Designing a minibinder against ribosome-binding factor A

The target is ribosome-binding factor A from candidate division TM6 bacterium RIFCSPHIGHO2_12_FULL_32_22.

Target sequence: MSFSRLSDIKRNQKESLIFRVISDLYLQASLEDKNLIGLIPTRASLSSDKSKCFIMFYDPDGLEAFKKKLEILKLYKPSIRAALAKKIKSRYVPDLAFKFDEQFEKEQKIHEILDKVKKEDKF

Starting binder: NNNKERIKDIIKHLTTFRKVYKYMLKKKGKIDPDQVALMITVLKKLRKTTDDRDIKKIVRKMERAARKGDVEALKEFIKELKELVKEVQ

Here is the predicted structure of the unmutated complex.
């Protein structure tokens, strides 16, 4: 139990560090490359063996718009991973995968539907 | 003109960040510190992109609002920013 909690804390700390570094690198690239702008990084998730880190993005224009930006993100991936390696002091730098945050999008759509229903309430 | 278009793109991005902020406040009761840091990064880059004193002033107010999680103030400052950008050149 307590060993499992300590392991979760260390995982969360590493995920947060990677998320901040990658998000800053993405934002720098997006302000110089107009074809990348419009995404919001939402979270980072390490695989169980910490060999991969999934960086989740929200695109308000949906999955198909994200897929187009993903093709451009893939071109930046080696540079982003190299910069990550310089900024973290871990013995191990995970491979990066960029993914659409479908859960976040679903929750956004539910929120928008509920707001629309409230606006139609005449009371 | 090119500077104006870059500013418009950044404002579009800020609008998306505000929507994310609003969602996090409703869902979690607070905004993740990582999202606050991201919005501050965008605001600092906007401030460096322009020499307009009125835009810089609003951007500094937005930085403070973002740190406080004040989504309504951010909404109003984004409106003011859009109006100022229309008047550039």
């Amino acid at each position: 139990m307590s060993f499992s909690r300590l392991s979760d804390i260390k995982r969360n700390q590493k995920e947060s560090l990677i998320f901040r570094v990658i998000s800053d690198l993405y934002l720098q690239a997006s302000l110089e490359d107009k074809n990348l702008i419009g995404l919001i990084p939402t979270r980072a998730s390490l695989s169980s063996d910490k060999s991969k880190c999934f960086i989740m993005f929200y695109d308000p224009d949906g999955l198909e718009a994200f897929k187009k930006k993903l093709e451009i993100l893939k071109l930046y991936k080696p540079s982003i991973r190299a910069a990550l390696a310089k900024k973290i002091k871990s013995r191990y730098v995970p491979d990066l995968a960029f993914k659409f945050d479908e859960q976040f999008e679903k929750e956004q759509k539910i929120h928008e539907i509920l707001d629309k229903v409230k606006k139609e309430d005449k009371f | 003109n090119n500077n104006k278009e870059r500013i418009k793109d950044i404002i579009k991005h800020l609008t998306t960040f505000r929507k994310v902020y609003k969602y996090m406040l409703k869902k979690k009761g607070k905004i993740d510190p990582d999202q606050v840091a991201l919005m501050i990064t965008v605001l600092k880059k906007l401030r460096k992109t322009t020499d307009d004193r009125d835009i810089k002033k609003i951007v500094r107010k937005m930085e403070r609002a973002a740190r406080k999680g004040d989504v309504e103030a951010l909404k109003e400052f984004i409106k003011e920013l859009k109006e100022l950008v229309k008047e550039v050149q």

Every structure and effect described here is computed from a prediction of the complex, and none is measured.

What happens when the starting binder takes Y21F and T49A? The modelled interface deteriorates, and the binder can no longer be placed reliably on the target. Both substitutions remove a hydroxyl group, but neither original residue has a lasting contact with the target, so the contacts do not explain the loss. The starting design is kept.

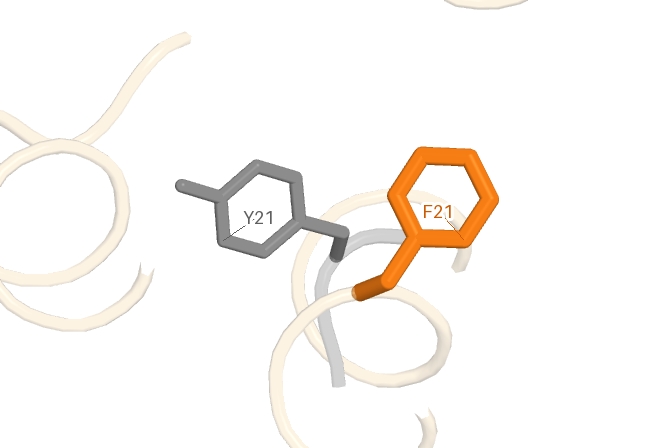
Y21F overlaid on the starting pose, with no target residue near enough to draw; close-ups show old side chains in gray, new ones in orange and target residues in blue. These views use one predicted model apiece and draw its polar contacts as dashes; a bond that most other predictions lack is treated as absent in the text.

What do E5R, H13N, M24N and L38V do together? Predicted affinity increases. In the binder's first helix, R5 reaches the target's K34 despite their like charges, and N24 grazes its T42. H13 lay against the target's I37, G38 and I40 and hydrogen bonded to the L39 backbone; the smaller N13 still meets I40 and bonds to the G38 backbone instead.

In the second helix, L38 touched the target's F19, S23, L27 and P41, whereas V38 keeps only F19. The binder's F17 now meets the target's L27, and its V20 meets T42. Smaller side chains may let the helices settle differently, though no single substitution can be credited. All four are carried forward in the best design so far.

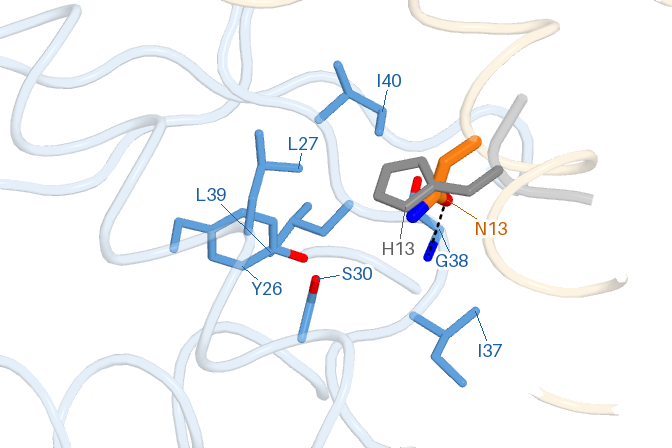
H13N beside target residues including I37, G38, L39 and I40.

How does that design respond to D9I, N13L, T16I and K26G? The modelled interface deteriorates sharply, leaving no dependable binding arrangement. The binder's D9 rested on the target's I37, T16 on I40 and Y58, and K26 only brushed H111. More hydrophobic side chains might seem suited to the isoleucines, but leucine cannot make the side-chain hydrogen bond of N13, and glycine tends to weaken helices. Any of the four could be responsible.

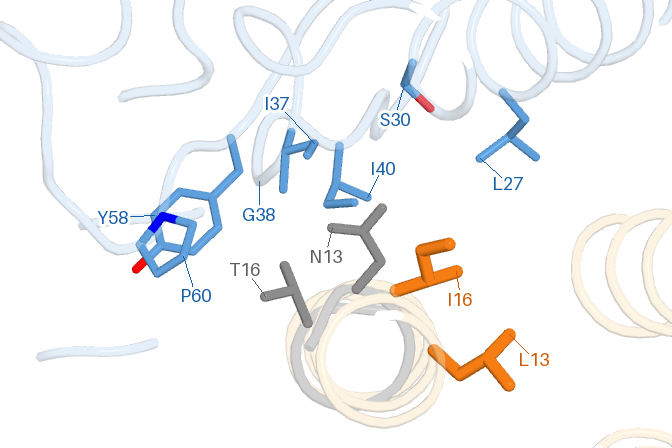
T16I and N13L overlaid on the earlier pose, near the target's I37, G38, I40 and Y58.

What about R6T, T16L, Y23L and D34M? The set is predicted to be very harmful, and the binder's position becomes uncertain. Its R6 formed a salt bridge with the target's E32, while T16 lay against I40 and Y58, and Y23 against F104 and E107. The binder's D34, in the second helix, hydrogen bonded to the target's S16, touched F19 and paired with R20. Threonine and methionine are uncharged, so losing those salt bridges is a plausible cause.

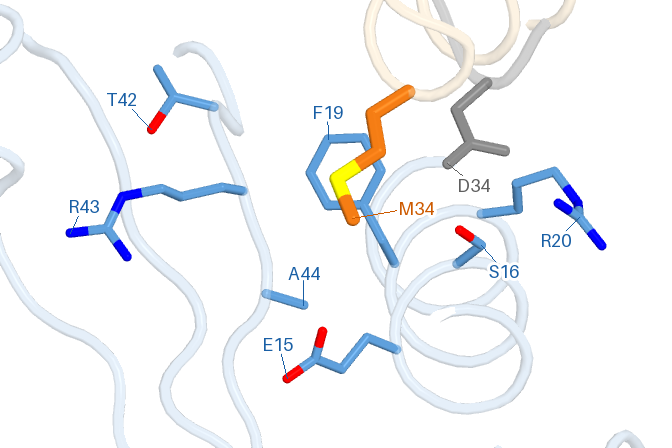
D34M with the target's S16, F19 and R20 among its neighbours.

Where do D9M and D34K lead? Predicted affinity decreases greatly, with no trustworthy placement of the binder. Lysine puts a positive charge where aspartate paired with the target's R20, which would be expected to repel. Methionine also changes the residue beside the target's I37, so charge reversal may not be the whole story.

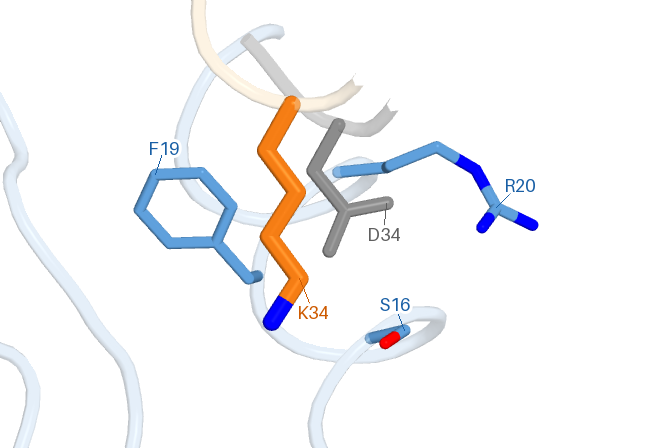
D34K next to the target's S16, F19 and R20.

What follows from N24S and K27N, both in the first helix? The pair is predicted to be strongly harmful, and no clear binding mode emerges. The binder's N24 only skimmed the target's T42, and its K27 had no consistent partner. Such sparse contacts offer little explanation for so large an effect.

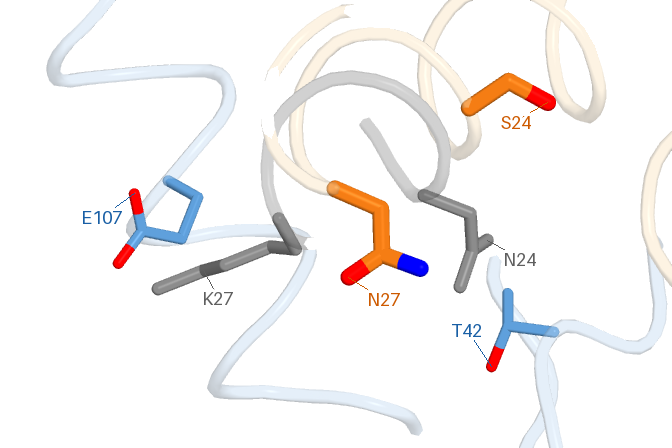
N24S and K27N overlaid on the earlier pose, with the target's T42 and E107.

How do I10L, V20W, V38L and V42W fare? The modelled interface deteriorates severely and loses its defined arrangement. All four sites already make nonpolar contacts: the binder's I10 with the target's L31, V20 with T42 and F104, V38 with F19, and V42 with L27. Leucine at 38 merely restores the starting residue, but tryptophan is far larger than valine, so crowding at 20 or 42 is a reasonable suspicion.

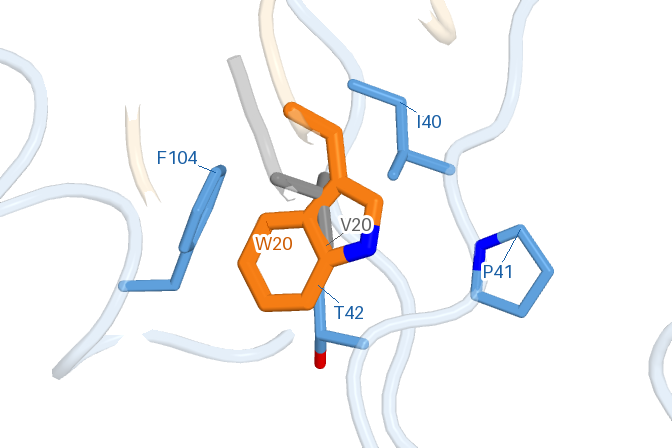
V20W among the target's I40, P41, T42 and F104.

What is the effect of Y23I with V38I? Predicted affinity decreases. The binder's I23 keeps the tyrosine's contacts with the target's F104 and E107 and adds Q108 and H111, while I38 adds S23 to F19. Farther away, the binder's N13 loses both its hydrogen bond to the target's G38 and its contact with I40. Touching more residues evidently need not mean fitting better, although the cost cannot be assigned to either substitution.

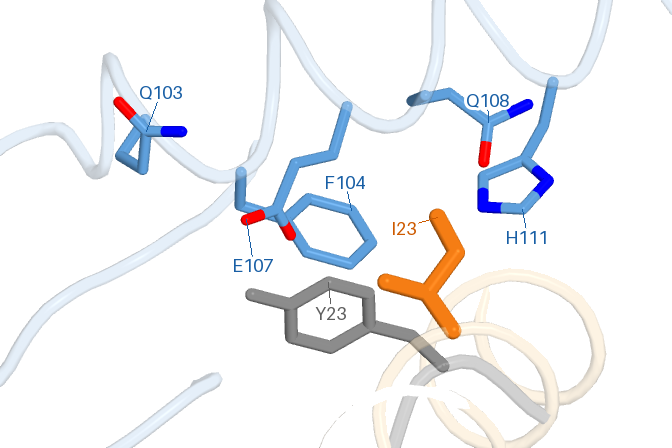
Y23I facing the target's F104, E107, Q108 and H111.

What does K22R do on its own? It is predicted to be harmless, with essentially no change in the outcome. The binder's K22 had no regular target contact, whereas arginine hydrogen bonds to the target's Q108 and lies against H111. Such contacts may do little more than replace interactions with water. The substitution is not carried forward.

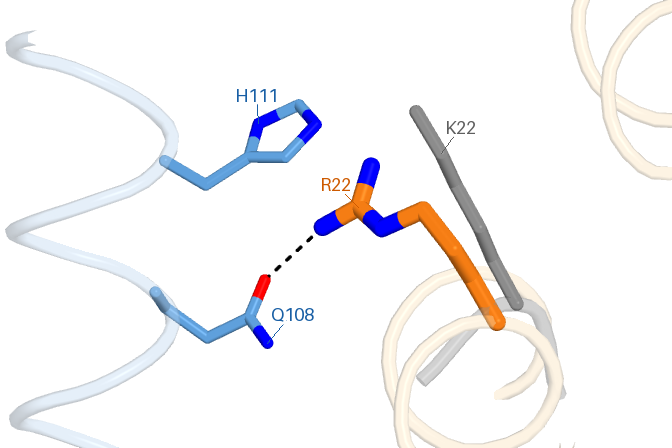
K22R with the target's Q108 and H111.

How does the design take K26M and D34Y? The modelled interface deteriorates drastically, and the binder finds no convincing position. Its K26 had only a glancing contact with the target's H111, making D34 the likelier source of the loss. Tyrosine could in principle stack with the target's F19, but it is bulky and offers no negative charge to R20.

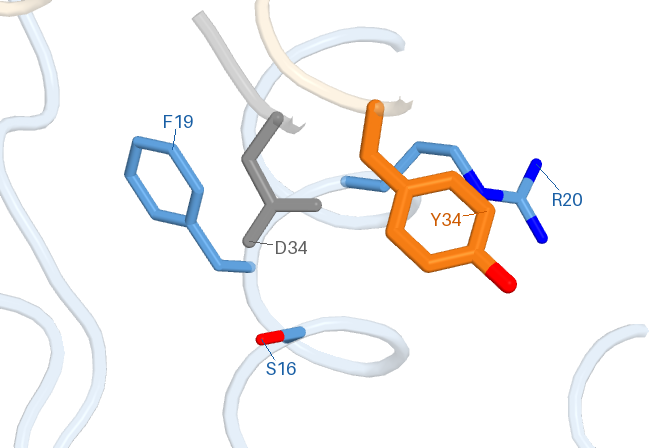
D34Y beside the target's S16, F19 and R20.

What comes of Q35E and T41Q in the second helix? They are predicted to be highly harmful, leaving the binder's placement unresolved. Its Q35 lightly touched the target's F19 and T42, and its T41 sat against L27. Glutamate may bring a charge into a partly sheltered spot, and glutamine may fit the leucine less well than compact threonine, but these possibilities are not separated.

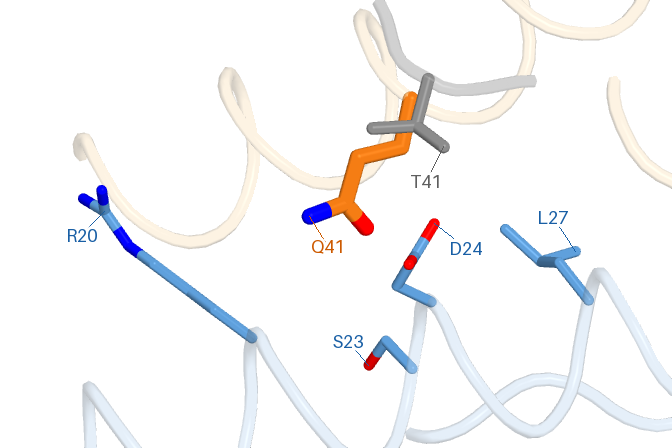
T41Q near the target's R20, S23, D24 and L27.

And R6H, K12H, T16L and V20I together? Predicted affinity decreases steeply, and the modelled complex is unreliable. Histidine is shorter than R6 and mostly neutral, a poor stand-in for the salt bridge to the target's E32. The binder's K12 only grazed the target's D61. The other substitutions enlarge T16, against the target's I40 and Y58, and V20, against its T42 and F104, possibly overfilling that patch.

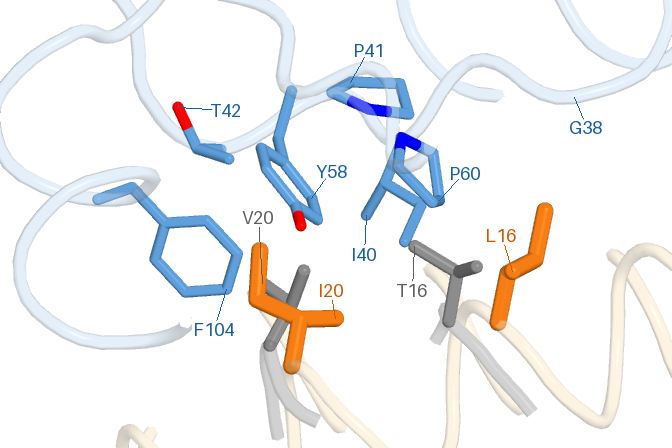
T16L and V20I with target residues including I40, T42, Y58, P60 and F104.

What if D9M is paired with D34Y? Again the modelled interface deteriorates greatly, with no settled position for the binder. The variant gives up the aspartate beside the target's I37 and the one that engages its S16 and R20. Each substitution has already appeared in another poorly performing pair, but neither has been isolated.

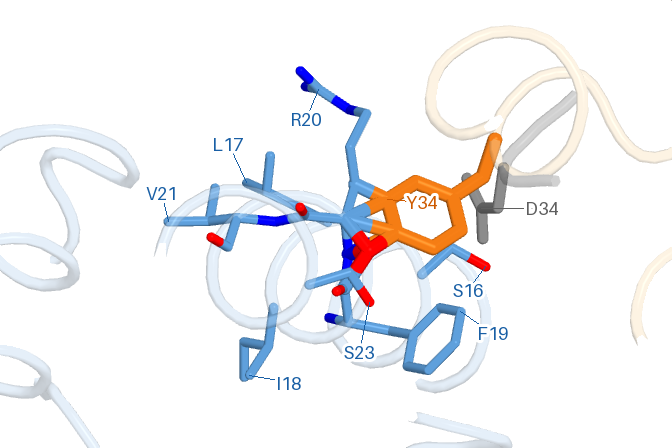
D34Y amid target residues including S16, F19, R20 and S23.

How do the polar substitutions Y23E and D34Q perform? They too are predicted to be very harmful, and the way the binder sits is left in doubt. Glutamate removes the ring that lay against the target's F104 and puts a negative charge near its E107. Glutamine can still hydrogen bond, but cannot form a salt bridge with the target's R20. Every replacement of the binder's D34 removes that negative charge, which suggests it matters, though each comes with other substitutions.

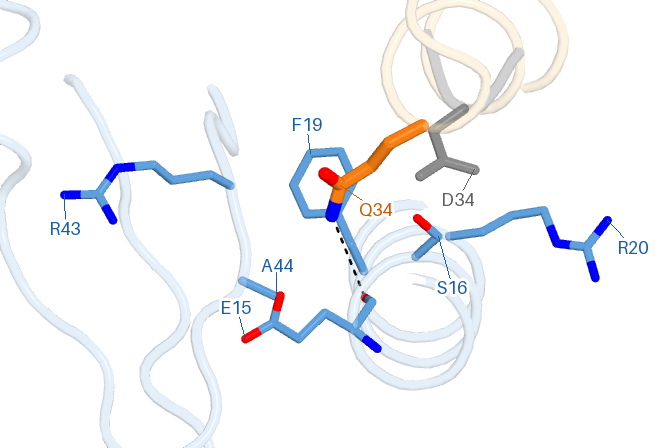
D34Q with target residues including S16, F19 and R20.

What results from D9N, V20R, N24D and K26Q? Predicted affinity decreases by a wide margin, and no credible arrangement remains. The binder's D9 touched the target's I37, while N24 and K26 were only lightly engaged with T42 and H111. The most disruptive chemistry is probably at position 20, where a long, charged arginine replaces a small valine against the target's T42 and F104.

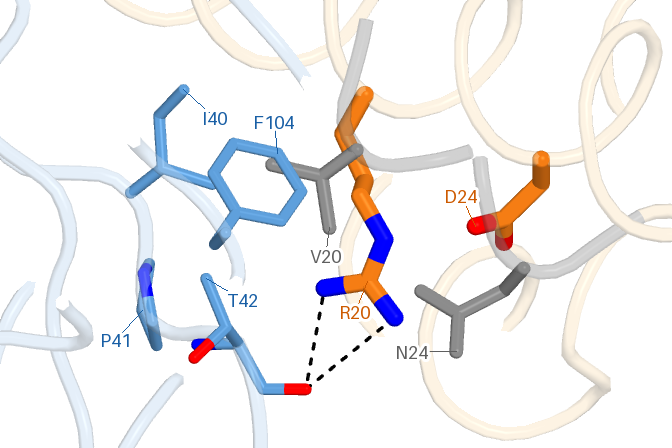
V20R and N24D near the target's I40, P41, T42 and F104.

What does the single substitution K19L bring? The modelled interface improves. Like the lysine, the binder's L19 only brushes the target's F104 and Q108, but an uncharged, helix-favoring side chain may suit the edge of that aromatic patch better.

The contacts shift elsewhere. The binder's R6 hydrogen bonds to the backbone of the target's L31, T16 gains P60 and V20 gains I40, while D9 leaves I37 and N13 lets go of G38 and I40. The benefit may therefore come from a small repositioning of the helix. K19L joins the best design so far.

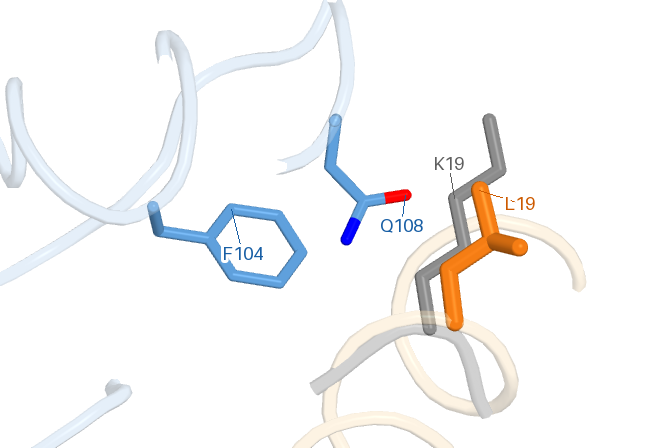
K19L beside the target's F104 and Q108.

What happens when K12H alone is added to that design? It is predicted to be severely harmful, and the binder loses its well-defined position. Its K12 has no persistent target contact here, so the contacts give no explanation. Histidine favors helices less than lysine does, which might contribute. This substitution may also account for some of the loss in the earlier variant containing it.

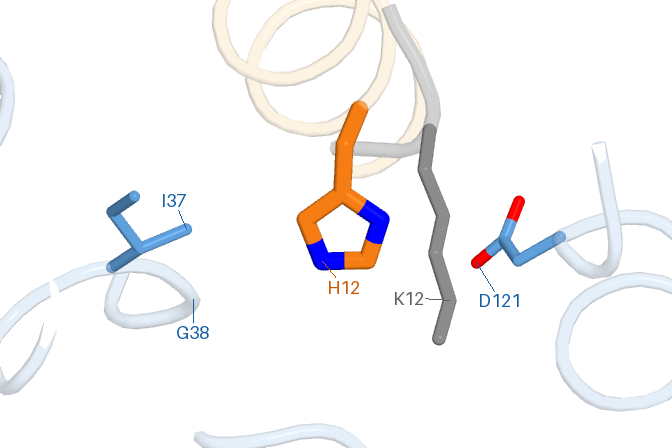
K12H with the target's I37, G38 and D121.

And V20I by itself? Predicted affinity decreases substantially. Isoleucine touches the same target residues as valine, I40, T42 and F104, and the binder's D9 even regains I37, so no lost contact accounts for the result. The likeliest inference is a site with little spare room, consistent with the poor outcomes of the variants carrying tryptophan or arginine there.

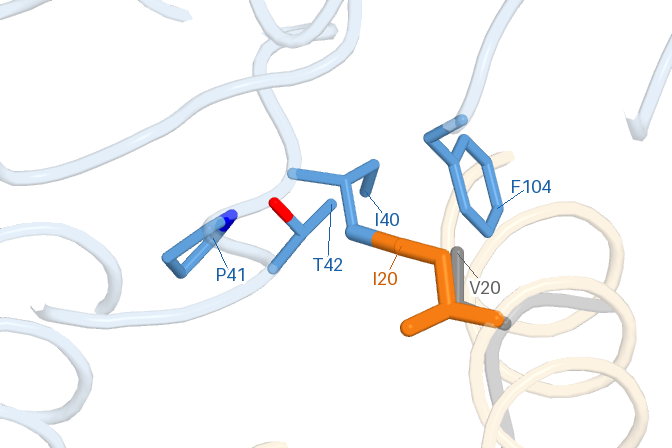
V20I against the target's I40, P41, T42 and F104.

What do K26S and K45Q do in combination? The pair is predicted to be helpful. The binder's S26 gives up the lysine's faint contact with the target's H111. In the second helix, Q45 still lies against the target's L27 and L31 and adds a hydrogen bond to the L27 backbone, while the binder's D9 returns to I37. A neutral amide plausibly suits these leucines better than a charged lysine, though its share of the gain is not isolated. Both substitutions are kept.

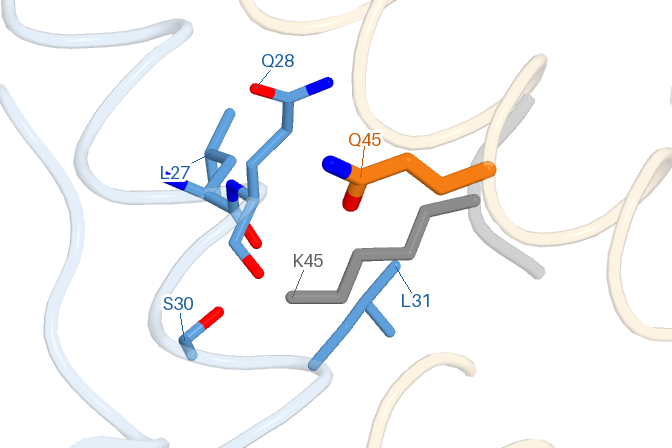
K45Q alongside the target's L27, Q28, S30 and L31.

This variant is the best overall. It carries E5R, H13N, K19L, M24N, K26S, L38V and K45Q, and its interface is confidently modelled, with a large increase in predicted affinity over the start.

Final binder: NNNKRRIKDIIKNLTTFRLVYKYNLSKKGKIDPDQVAVMITVLKQLRKTTDDRDIKKIVRKMERAARKGDVEALKEFIKELKELVKEVQ

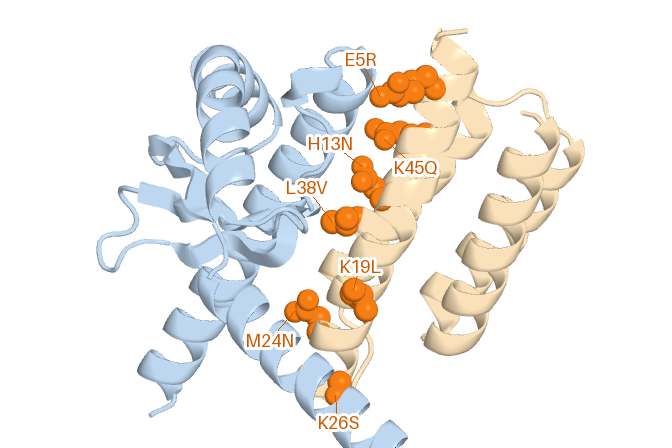
The whole final complex, with the target in pale blue, the binder in pale orange and side chains that differ from the start as orange spheres.

What, then, does this target want from a binder? The predictions favor close-fitting, mostly nonpolar side chains over its hydrophobic surface. On the binder's first helix, I10 covers the target's L31, F17 spans L27 and I40, T16 meets I40, Y58 and P60, and Y23 rests against F104 and E107. The clearest preferences are valine at 20, nestled among the target's I40, T42 and F104, and leucine over lysine at 19. On the second helix, compact V38 and V42 meet the target's F19 and L27, respectively.

Around that surface, the predictions favor well-placed polar groups. The binder's D34 supplies a negative charge for the target's R20 and a hydrogen bond to S16, T41 bonds to D24, and K27 pairs with E107. The binder's R6, Q35 and Q45 hydrogen bond to the target's backbone. Support for these comes from the modelled contacts and from combined substitutions.

The predictions argue against enlarging binder position 20 or putting histidine at 12 and, less directly, against replacing D9, T16, Y23 or D34. Extra bulk or additional contacts bring no dependable predicted gain, and even residues that seem clear of the target can be costly to change.